Engineer: The target is a cupin domain-containing protein. The site is a stretch of its surface formed mostly by helices and loops, and the binder is an 85-residue helical minibinder.

Target sequence: MPVSKPSELPKGGGGRWPASGSGFRSAHWGDMEVGYTTTEPVDCTPGYQGLPGGVCPCPHYGYVFKGRLRAIYPGTDLPDEVAATGDVYFFPAGHSLIYEEPSEVLEINPAAALQQVMAHFESLAGTGRLAVDGG

Starting binder: GPSSAARAFYEYMKMMSDPESKKVVKEAEKESDDPETFLKKVMEKLKKLADSPKYKKFLDLLKNDPTFRNLLKNTYRLMKAAKAQ

Computed backbone of the complex, before any changes:
Amino acid sequence: MPVSKPSELPKGGGGRWPASGSGFRSAHWGDMEVGYTTTEPVDCTPGYQGLPGGVCPCPHYGYVFKGRLRAIYPGTDLPDEVAATGDVYFFPAGHSLIYEEPSEVLEINPAAALQQVMAHFESLAGTGRLAVDGG
Amino acid sequence: GPSSAARAFYEYMKMMSDPESKKVVKEAEKESDDPETFLKKVMEKLKKLADSPKYKKFLDLLKNDPTFRNLLKNTYRLMKAAKAQ
Repeated sequence: MPVSKPSELPKGGGGRWPASGSGFRSAHWGDMEVGYTTTEPVDCTPGYQGLPGGVCPCPHYGYVFKGRLRAIYPGTDLPDEVAATGDVYFFPAGHSLIYEEPSEVLEINPAAALQQVMAHFESLAGTGRLAVDGG
Repeated sequence: GPSSAARAFYEYMKMMSDPESKKVVKEAEKESDDPETFLKKVMEKLKKLADSPKYKKFLDLLKNDPTFRNLLKNTYRLMKAAKAQ
């Protein structure tokens, strides 16, 4: 059975995701993608434009090694949810994600739902010759 | 096709995945007291790297894409807020 330190996971998206440099690593284990993300503060909201509702369709199940994440739920009356260092979190589909601090997280996400998000981002490549199926 | 905001975000993530560009952003943040000064310093520092098409593309986006500029300004604000903690 596969075992890995988060930092030793393969580069995310099999190296095809443009932001897969040092900041995202992942593996597809069973029906899940196990992902490790390090990032500087960033509001990811603009990145979801073009997806239904302008939000992330992938539910996130994670743990915060360090940092601070905020999930917001545009178009709803749901309150913001904040996960900080040492928290486990579940951010349902329909969120937009803001990294409020430099952050290091582990997520275990449904692979099919995450691939919808990845395909969206790959369709933005413009010059990439990546195998993008239907955007 | 993809929306202009999502494309700007995609290019922003490419910029922040590049070690040299990330260093530029972090240095410019330390040297700046406001978002407009931050943008000017990012542009100045990237011009020193403009021998490659990658950095020329980032410079073009900074010059011509308001959403790309706003992403960087918001990142600056988040970085300052995080340090004030």

Analyst: All structures and effects on binding here are computed estimates, untested by experiment. At the start, the binder's first helix lies across target Pro18, Pro46, Phe121 and Leu124. Its second helix reaches target Glu40, and its fifth covers target Pro41 and Val42. Each round is compared with the best design so far.

Engineer: Suppose E11Y is introduced. Binder Glu11, in the first helix, has no lasting contact with the target. What happens to binding?

Analyst: It is predicted to improve. Tyr11 only grazes target Thr127, but other contacts appear, including binder Pro2 with target Gln49 and binder Met13 with target Pro18. Binder Ala5 and Ala6 lose backbone hydrogen bonds. The benefit may come from how the helix settles more than from the ring's own contact. E11Y is carried forward.

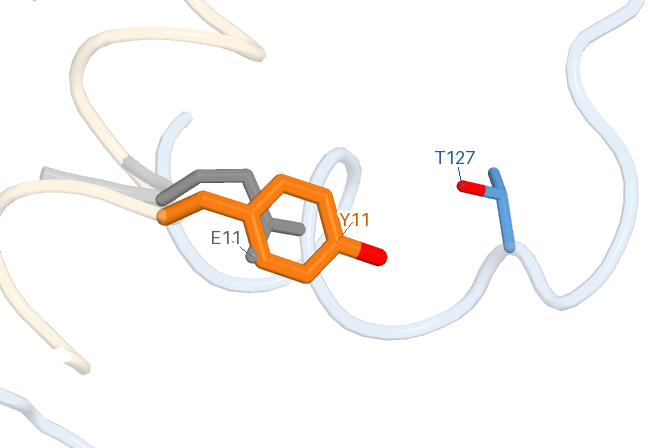
E11Y beside target Thr127, with the old side chain gray, the new one orange and the target's residues blue. Throughout, dashed lines are the polar contacts of just the one model drawn; some don't hold up in repeat predictions, and the text doesn't count them.

Engineer: Binder Arg7, also in the first helix, brushes target Leu124 and Thr127. Does R7K leave affinity intact?

Analyst: Yes, predicted affinity is about the same. Lysine lightly touches target Leu124 and Gly126, so one flexible, positive side chain seems able to stand in for another. Arg7 stays.

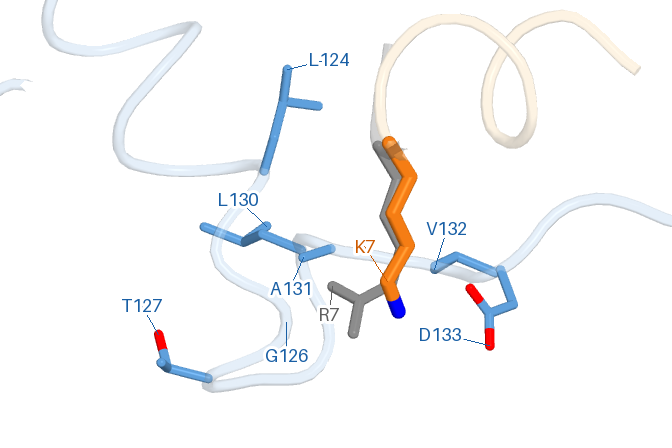
R7K near target Leu124, Gly126 and Thr127.

Engineer: Binder Lys22, in the second helix, rests against target Glu40 and forms a salt bridge with it. Does binding get worse or better with K22T?

Analyst: Far worse, by the prediction. Thr22 has no stable target contact, probably because it is short and lacks the charge to pair with glutamate. A new hydrogen bond from binder Thr75 to the backbone of target Pro41 does not compensate. Lys22 stays.

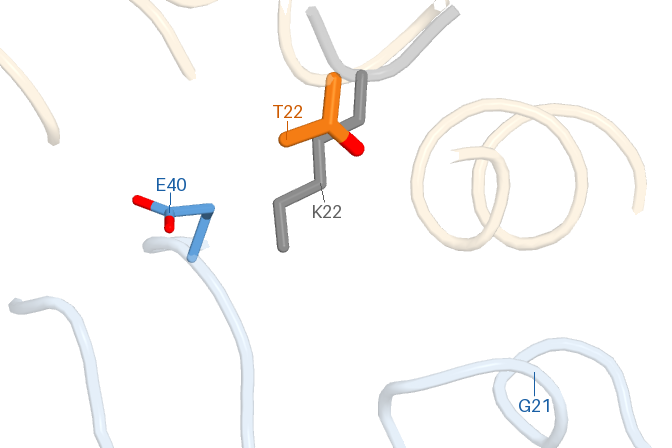
K22T with target Gly21 and Glu40.

Engineer: Binder Ser3, in the opening loop, makes no regular contact, while Met16 in the first helix meets target Glu40. Sort S3Y with M16Y into a bin: stronger binder, weaker binder or no change.

Analyst: Weaker binder, as modeled. The binder adopts a different pose, with Tyr16 against target Pro46 and Tyr3 still unengaged. The ring may not fit where flexible methionine does, but neither substitution is tested alone. Both are dropped.

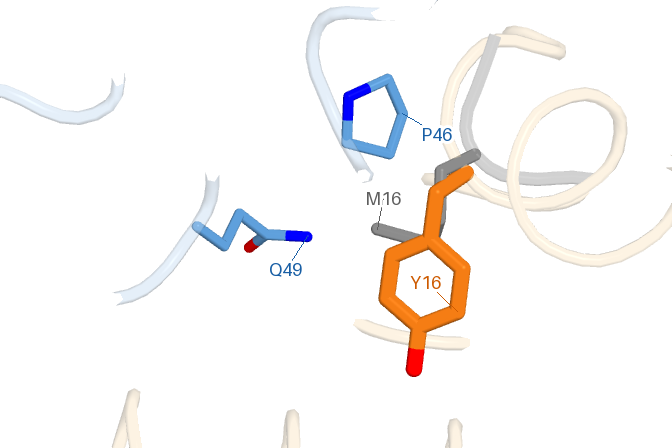
M16Y near target Pro46 and Gln49, with the old binder laid onto the new pose.

Engineer: This round pairs R7S with F9Y. Binder Arg7 skims target Leu124 and Thr127, and Phe9 in the same helix nestles among target Cys44, Pro46, Gly47 and Phe121. A gain or a loss?

Analyst: A large predicted loss. The binder has no reliable placement, so there are no new contacts to read. Disturbing the enclosed phenylalanine seems the likelier cause, though this pair cannot establish that. Neither is kept.

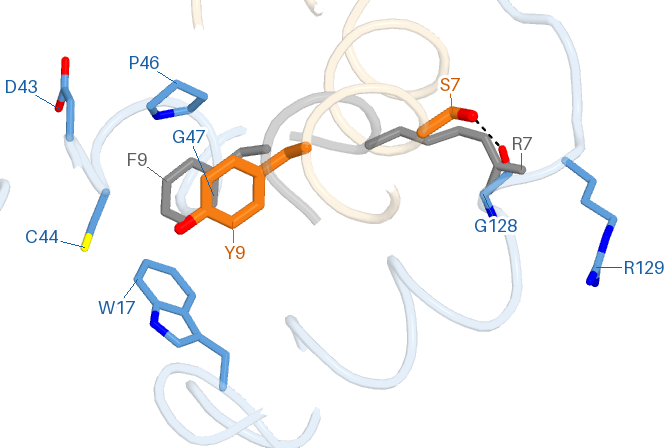
F9Y and R7S, with target residues including Cys44, Pro46, Gly47 and Gly128.

Engineer: Suppose F9Y is introduced alone, at that same patch. What happens?

Analyst: Binding is expected to weaken greatly, again without a reliable pose. One added hydroxyl is therefore enough. It probably crowds a snug, mostly nonpolar space or gets buried without a hydrogen-bond partner. Phe9 stays.

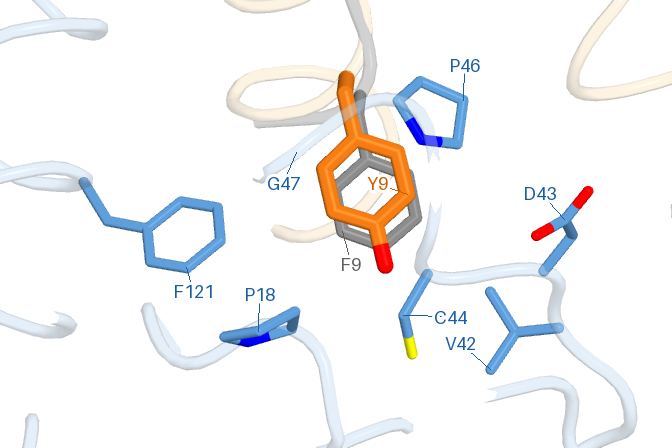
F9Y among target Cys44, Pro46, Gly47 and Phe121.

Engineer: Binder Pro2, in the opening loop, leans on target Gln49. Does affinity survive P2Q?

Analyst: Yes, computed affinity is essentially intact. Gln2 only brushes target Gln49, while binder Ala6 regains its backbone hydrogen bond with target Pro46. These changes may offset each other, or the loop may matter little. The best design so far keeps Pro2.

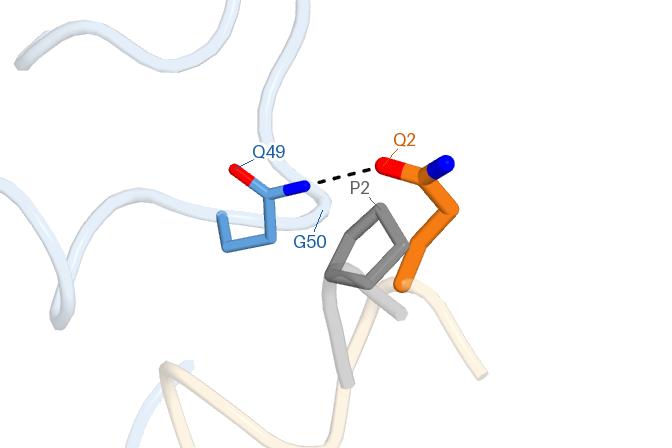
P2Q beside target Gln49 and Gly50.

Engineer: Binder Leu78, in the fifth helix, covers target Pro41 and Val42. Is binding worse or better with L78W?

Analyst: Much worse, in the model. Tryptophan touches the same residues, but binder Lys22 and Lys26 lose their packing against target Glu40. At target Pro46, binder Leu71 gives way to Thr67. The bulky ring seems to disturb the surrounding fit, and Leu78 stays.

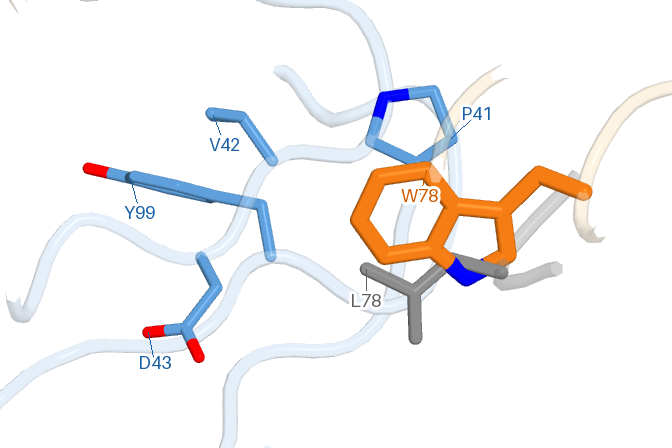
L78W with target Pro41, Val42, Asp43 and Tyr99.

Engineer: K22I with L78E changes the binder's lysine at target Glu40 and its leucine over target Pro41 and Val42. Stronger, weaker or no change?

Analyst: Predicted to be far weaker, and no dependable pose emerges. Isoleucine cannot form the salt bridge, and glutamate brings negative charge to a nonpolar patch flanked by acidic residues. Either could be responsible, and both are discarded.

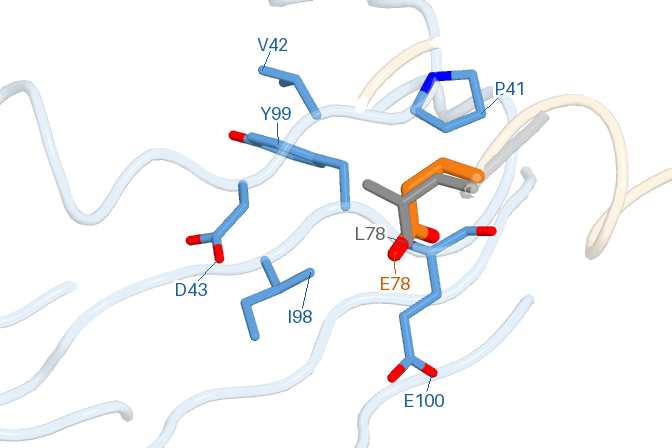
L78E near target Pro41, Val42 and Asp43, with the variant laid onto the earlier design's pose.

Engineer: Is R7K with M13G a gain or a loss? Binder Arg7 grazes target Leu124 and Thr127, and Met13 in the first helix lies against target Pro18 and Phe121.

Analyst: A heavy computed loss, with the binder's placement left uncertain. Since R7K alone changes little, M13G is the likely cause. Glycine removes the nonpolar side chain and tends to destabilize helices. Neither is kept.

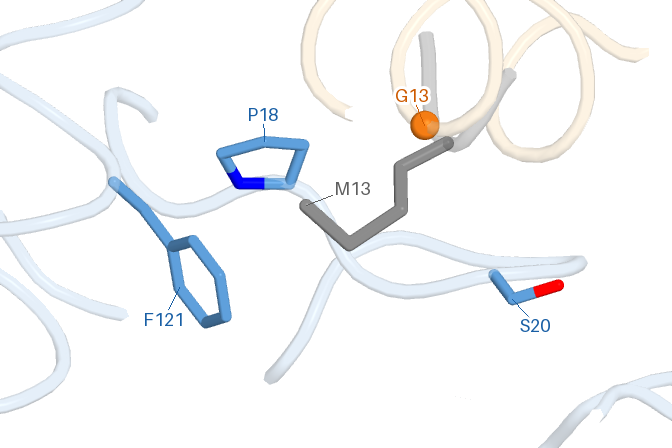
M13G near target Pro18, Ser20 and Phe121, with the variant overlaid on the earlier design's pose.

Engineer: Suppose K14M and Y55T go in together. Binder Lys14 is in the first helix and Tyr55 in the fourth, and neither steadily touches the target in the best design so far. What happens to binding?

Analyst: The prediction is that it improves. Met14 settles against target Pro18, Leu130 and Val132, while Thr55 stays off the interface. Binder Ala5 and Ala6 recover backbone hydrogen bonds to target Gln49 and Pro46, respectively, and binder Pro2 leaves Gln49. Methionine plausibly suits that nonpolar cluster better than charged lysine, though its effect is not separated from that of Y55T. Both are carried forward alongside E11Y.

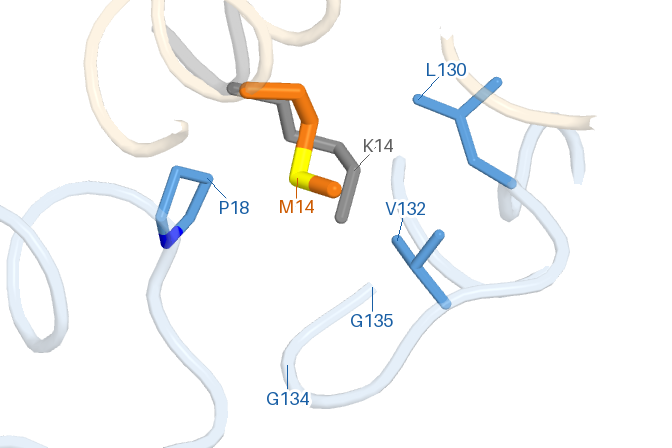
K14M with target Pro18, Leu130 and Val132.

Engineer: In the binder's fourth helix, Phe58 now rests on target Leu130, and Leu61 has no lasting target contact. Do F58I and L61E leave affinity intact?

Analyst: No, predicted affinity drops. Ile58 does not hold the Leu130 contact, and binder Ala6 loses a backbone hydrogen bond to target Gln49. The smaller side chain may fall short, or the new charge may unsettle the helix. Neither substitution is retained.

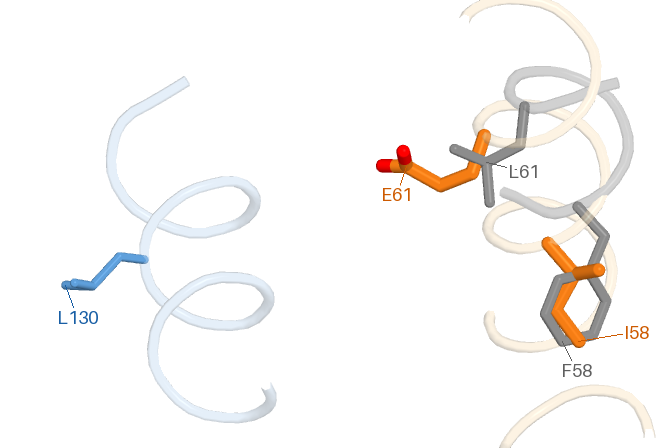
F58I and L61E with target Leu130.

Engineer: Binder Ala28 in the second helix and Pro66 in the fifth both lack regular target contacts. Does binding get worse or better with A28S and P66K?

Analyst: Worse, according to the model. Neither new residue engages the target. Binder Lys22 gains a salt bridge with target Glu40, but binder Ala5 and Ala6 lose contacts with target Pro46, and binder Leu78 leaves target Asp43. That suggests an indirect effect through the binder's shape. Both are dropped.

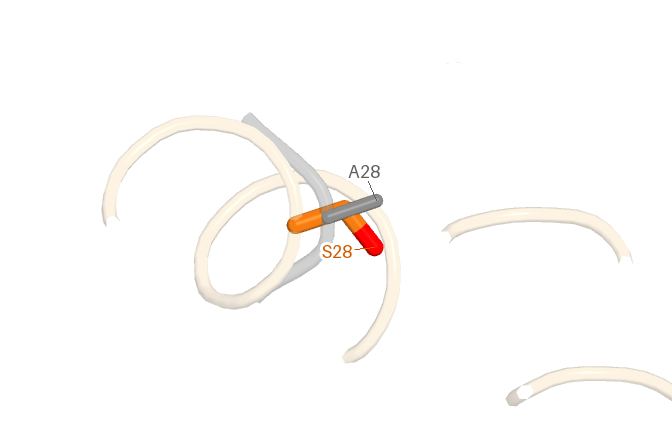
A28S, with no target residue close enough to be drawn.

Engineer: Binder Ala5, early in the first helix, touches target Pro46 and hydrogen-bonds through its backbone to target Gln49. Binder Ala82, late in the fifth, meets target Glu101. Which bin for A5I with A82F: stronger, weaker or unchanged?

Analyst: A much weaker binder, as computed. Ile5 still touches Pro46, and Phe82 reaches target Glu101 and Pro102, but the pose shifts and binder positions 5 and 6 lose their backbone hydrogen bonds to the target. Extra bulk at either site may prevent a close approach. Both alanines stay.

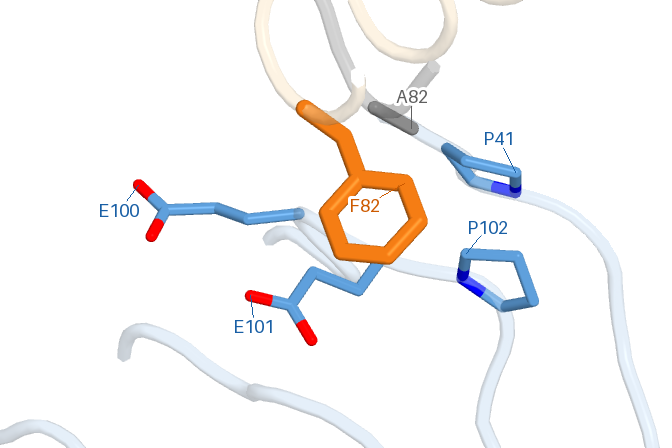
A82F near target Pro41, Glu100, Glu101 and Pro102.

Engineer: Take L61E alone, where the binder's leucine has no stable target contact. Gain or loss?

Analyst: A predicted loss. Glu61 also stays off the target, and binder Ala6 again loses its hydrogen bond to target Gln49. New contacts from binder Ser17 to target Gly21 and Ser22 do not make up for it, nor does a salt bridge from binder Lys22 to target Glu40. So L61E is unfavorable even without F58I, perhaps because leucine supports the binder's own fold. Leu61 stays.

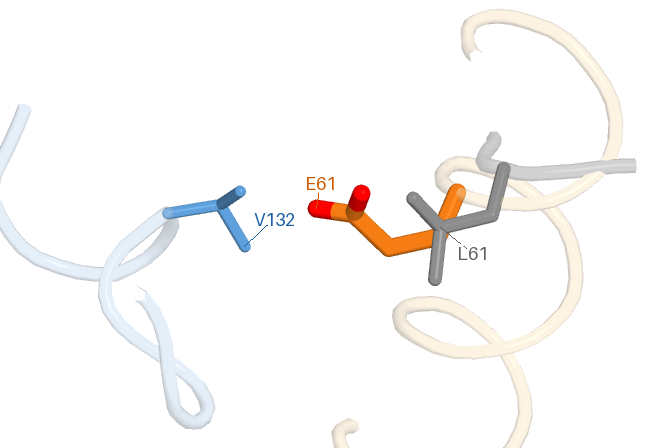
L61E with target Val132.

Engineer: Suppose P66K is introduced by itself, replacing the binder proline that sits off the interface. What happens?

Analyst: Modeled binding weakens sharply. Lys66 finds no steady partner on the target, yet the pose shifts, with contacts lost at target Pro46, Gln49 and Asp43. Proline's rigid backbone may help position the fifth helix. The contacts do not explain why the loss is milder alongside A28S. Pro66 stays.

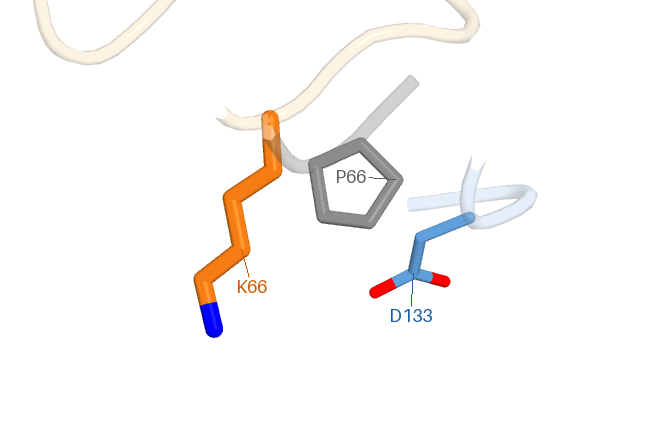
P66K with target Asp133.

Engineer: Its neighbor in the binder, Thr67, also has no lasting target contact. Does T67F leave affinity intact?

Analyst: Yes, expected affinity hardly changes. Phe67 does not engage the target either, which may be why it is tolerated. Binder Ala5 and Ala6 lose their hydrogen bonds to target Gln49, so those bonds alone seem a poor explanation for the earlier losses. Thr67 stays.

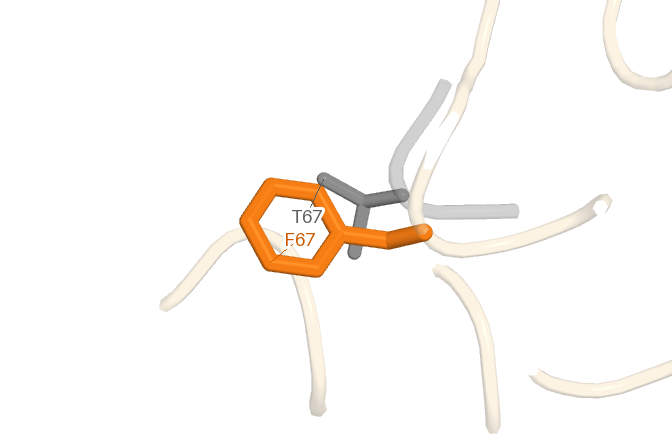
T67F, with no target residue near enough to be shown.

Engineer: Binder Arg7 now skims target Leu124, Thr127 and Gly128. Is binding worse or better with R7Y?

Analyst: Far worse, in the prediction. Tyr7 lightly touches those residues and target Ala125, while binder Leu78 loses target Asp43. These small changes do not explain so large a drop, though charge or flexibility may matter, given that lysine is tolerated. Arg7 stays.

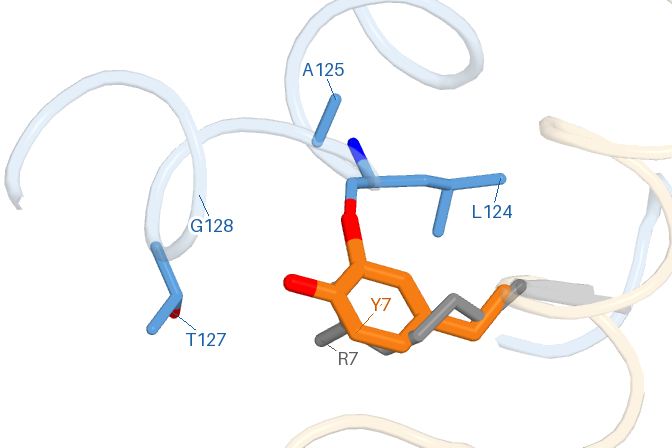
R7Y beside target Leu124, Ala125, Thr127 and Gly128.

Engineer: Binder Met13 contacts target Pro18, and binder Met14 contacts target Pro18, Leu130 and Val132. Sort M13I with M14Q: stronger, weaker or no change.

Analyst: Weaker, as predicted. Ile13 touches target Phe121 instead, and Gln14 trades the nonpolar cluster for a hydrogen bond to the backbone of target Gly15. Binder Ala6 also loses its backbone hydrogen bonds. The polar contact may be a poor exchange for nonpolar packing, but isoleucine could contribute too. Neither is kept.

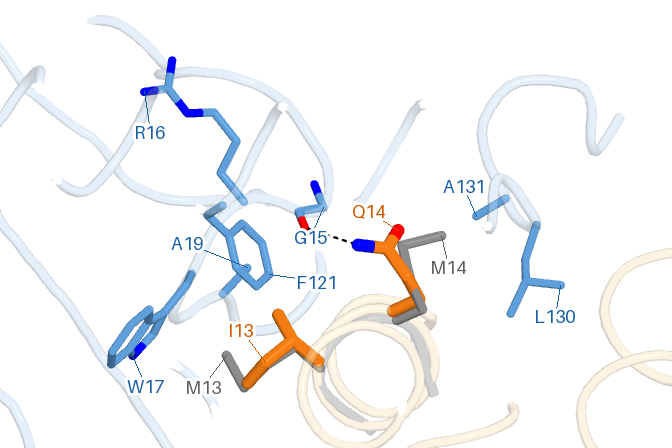
M13I and M14Q, with target residues including Gly15, Phe121 and Leu130.

Engineer: Which design comes out best overall?

Analyst: The one carrying E11Y, K14M and Y55T. It is predicted to bind far better than the starting design, and its interface is modeled with confidence.

Final binder: GPSSAARAFYYYMMMMSDPESKKVVKEAEKESDDPETFLKKVMEKLKKLADSPKTKKFLDLLKNDPTFRNLLKNTYRLMKAAKAQ

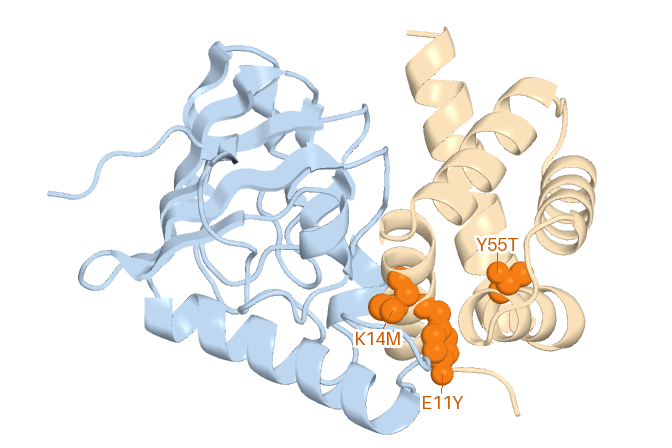
The whole final complex, with the target pale blue, the binder pale orange and the side chains that differ from the start as orange spheres.

Engineer: What does this target want from a binder?

Analyst: The predictions favor a close-fitting, largely nonpolar first helix. Binder Phe9 sits among target Cys44, Pro46, Gly47 and Phe121, and binder Tyr10 lies on target Leu124 and Ala125. Flexible methionines at binder positions 13 and 14 cover target Pro18, with Met14 extending to Leu130 and Val132, although its gain is seen only together with Y55T. Small alanines at 5 and 6 appear to let the backbone approach target Pro46, and tyrosine is preferred to glutamate at 11.

Around that helix, the models favor positive binder Lys22 and Lys26 beside target Glu40, a medium-sized nonpolar Leu78 over target Pro41 and Val42, and Phe58 against target Leu130. In the binder, they disfavor tyrosine at 7 or 9, threonine at 22, tryptophan at 78 and probably glycine at 13, as well as enlarging 5 and 82 together. They also favor keeping Leu61 and Pro66, which seem to support the interface without being part of it.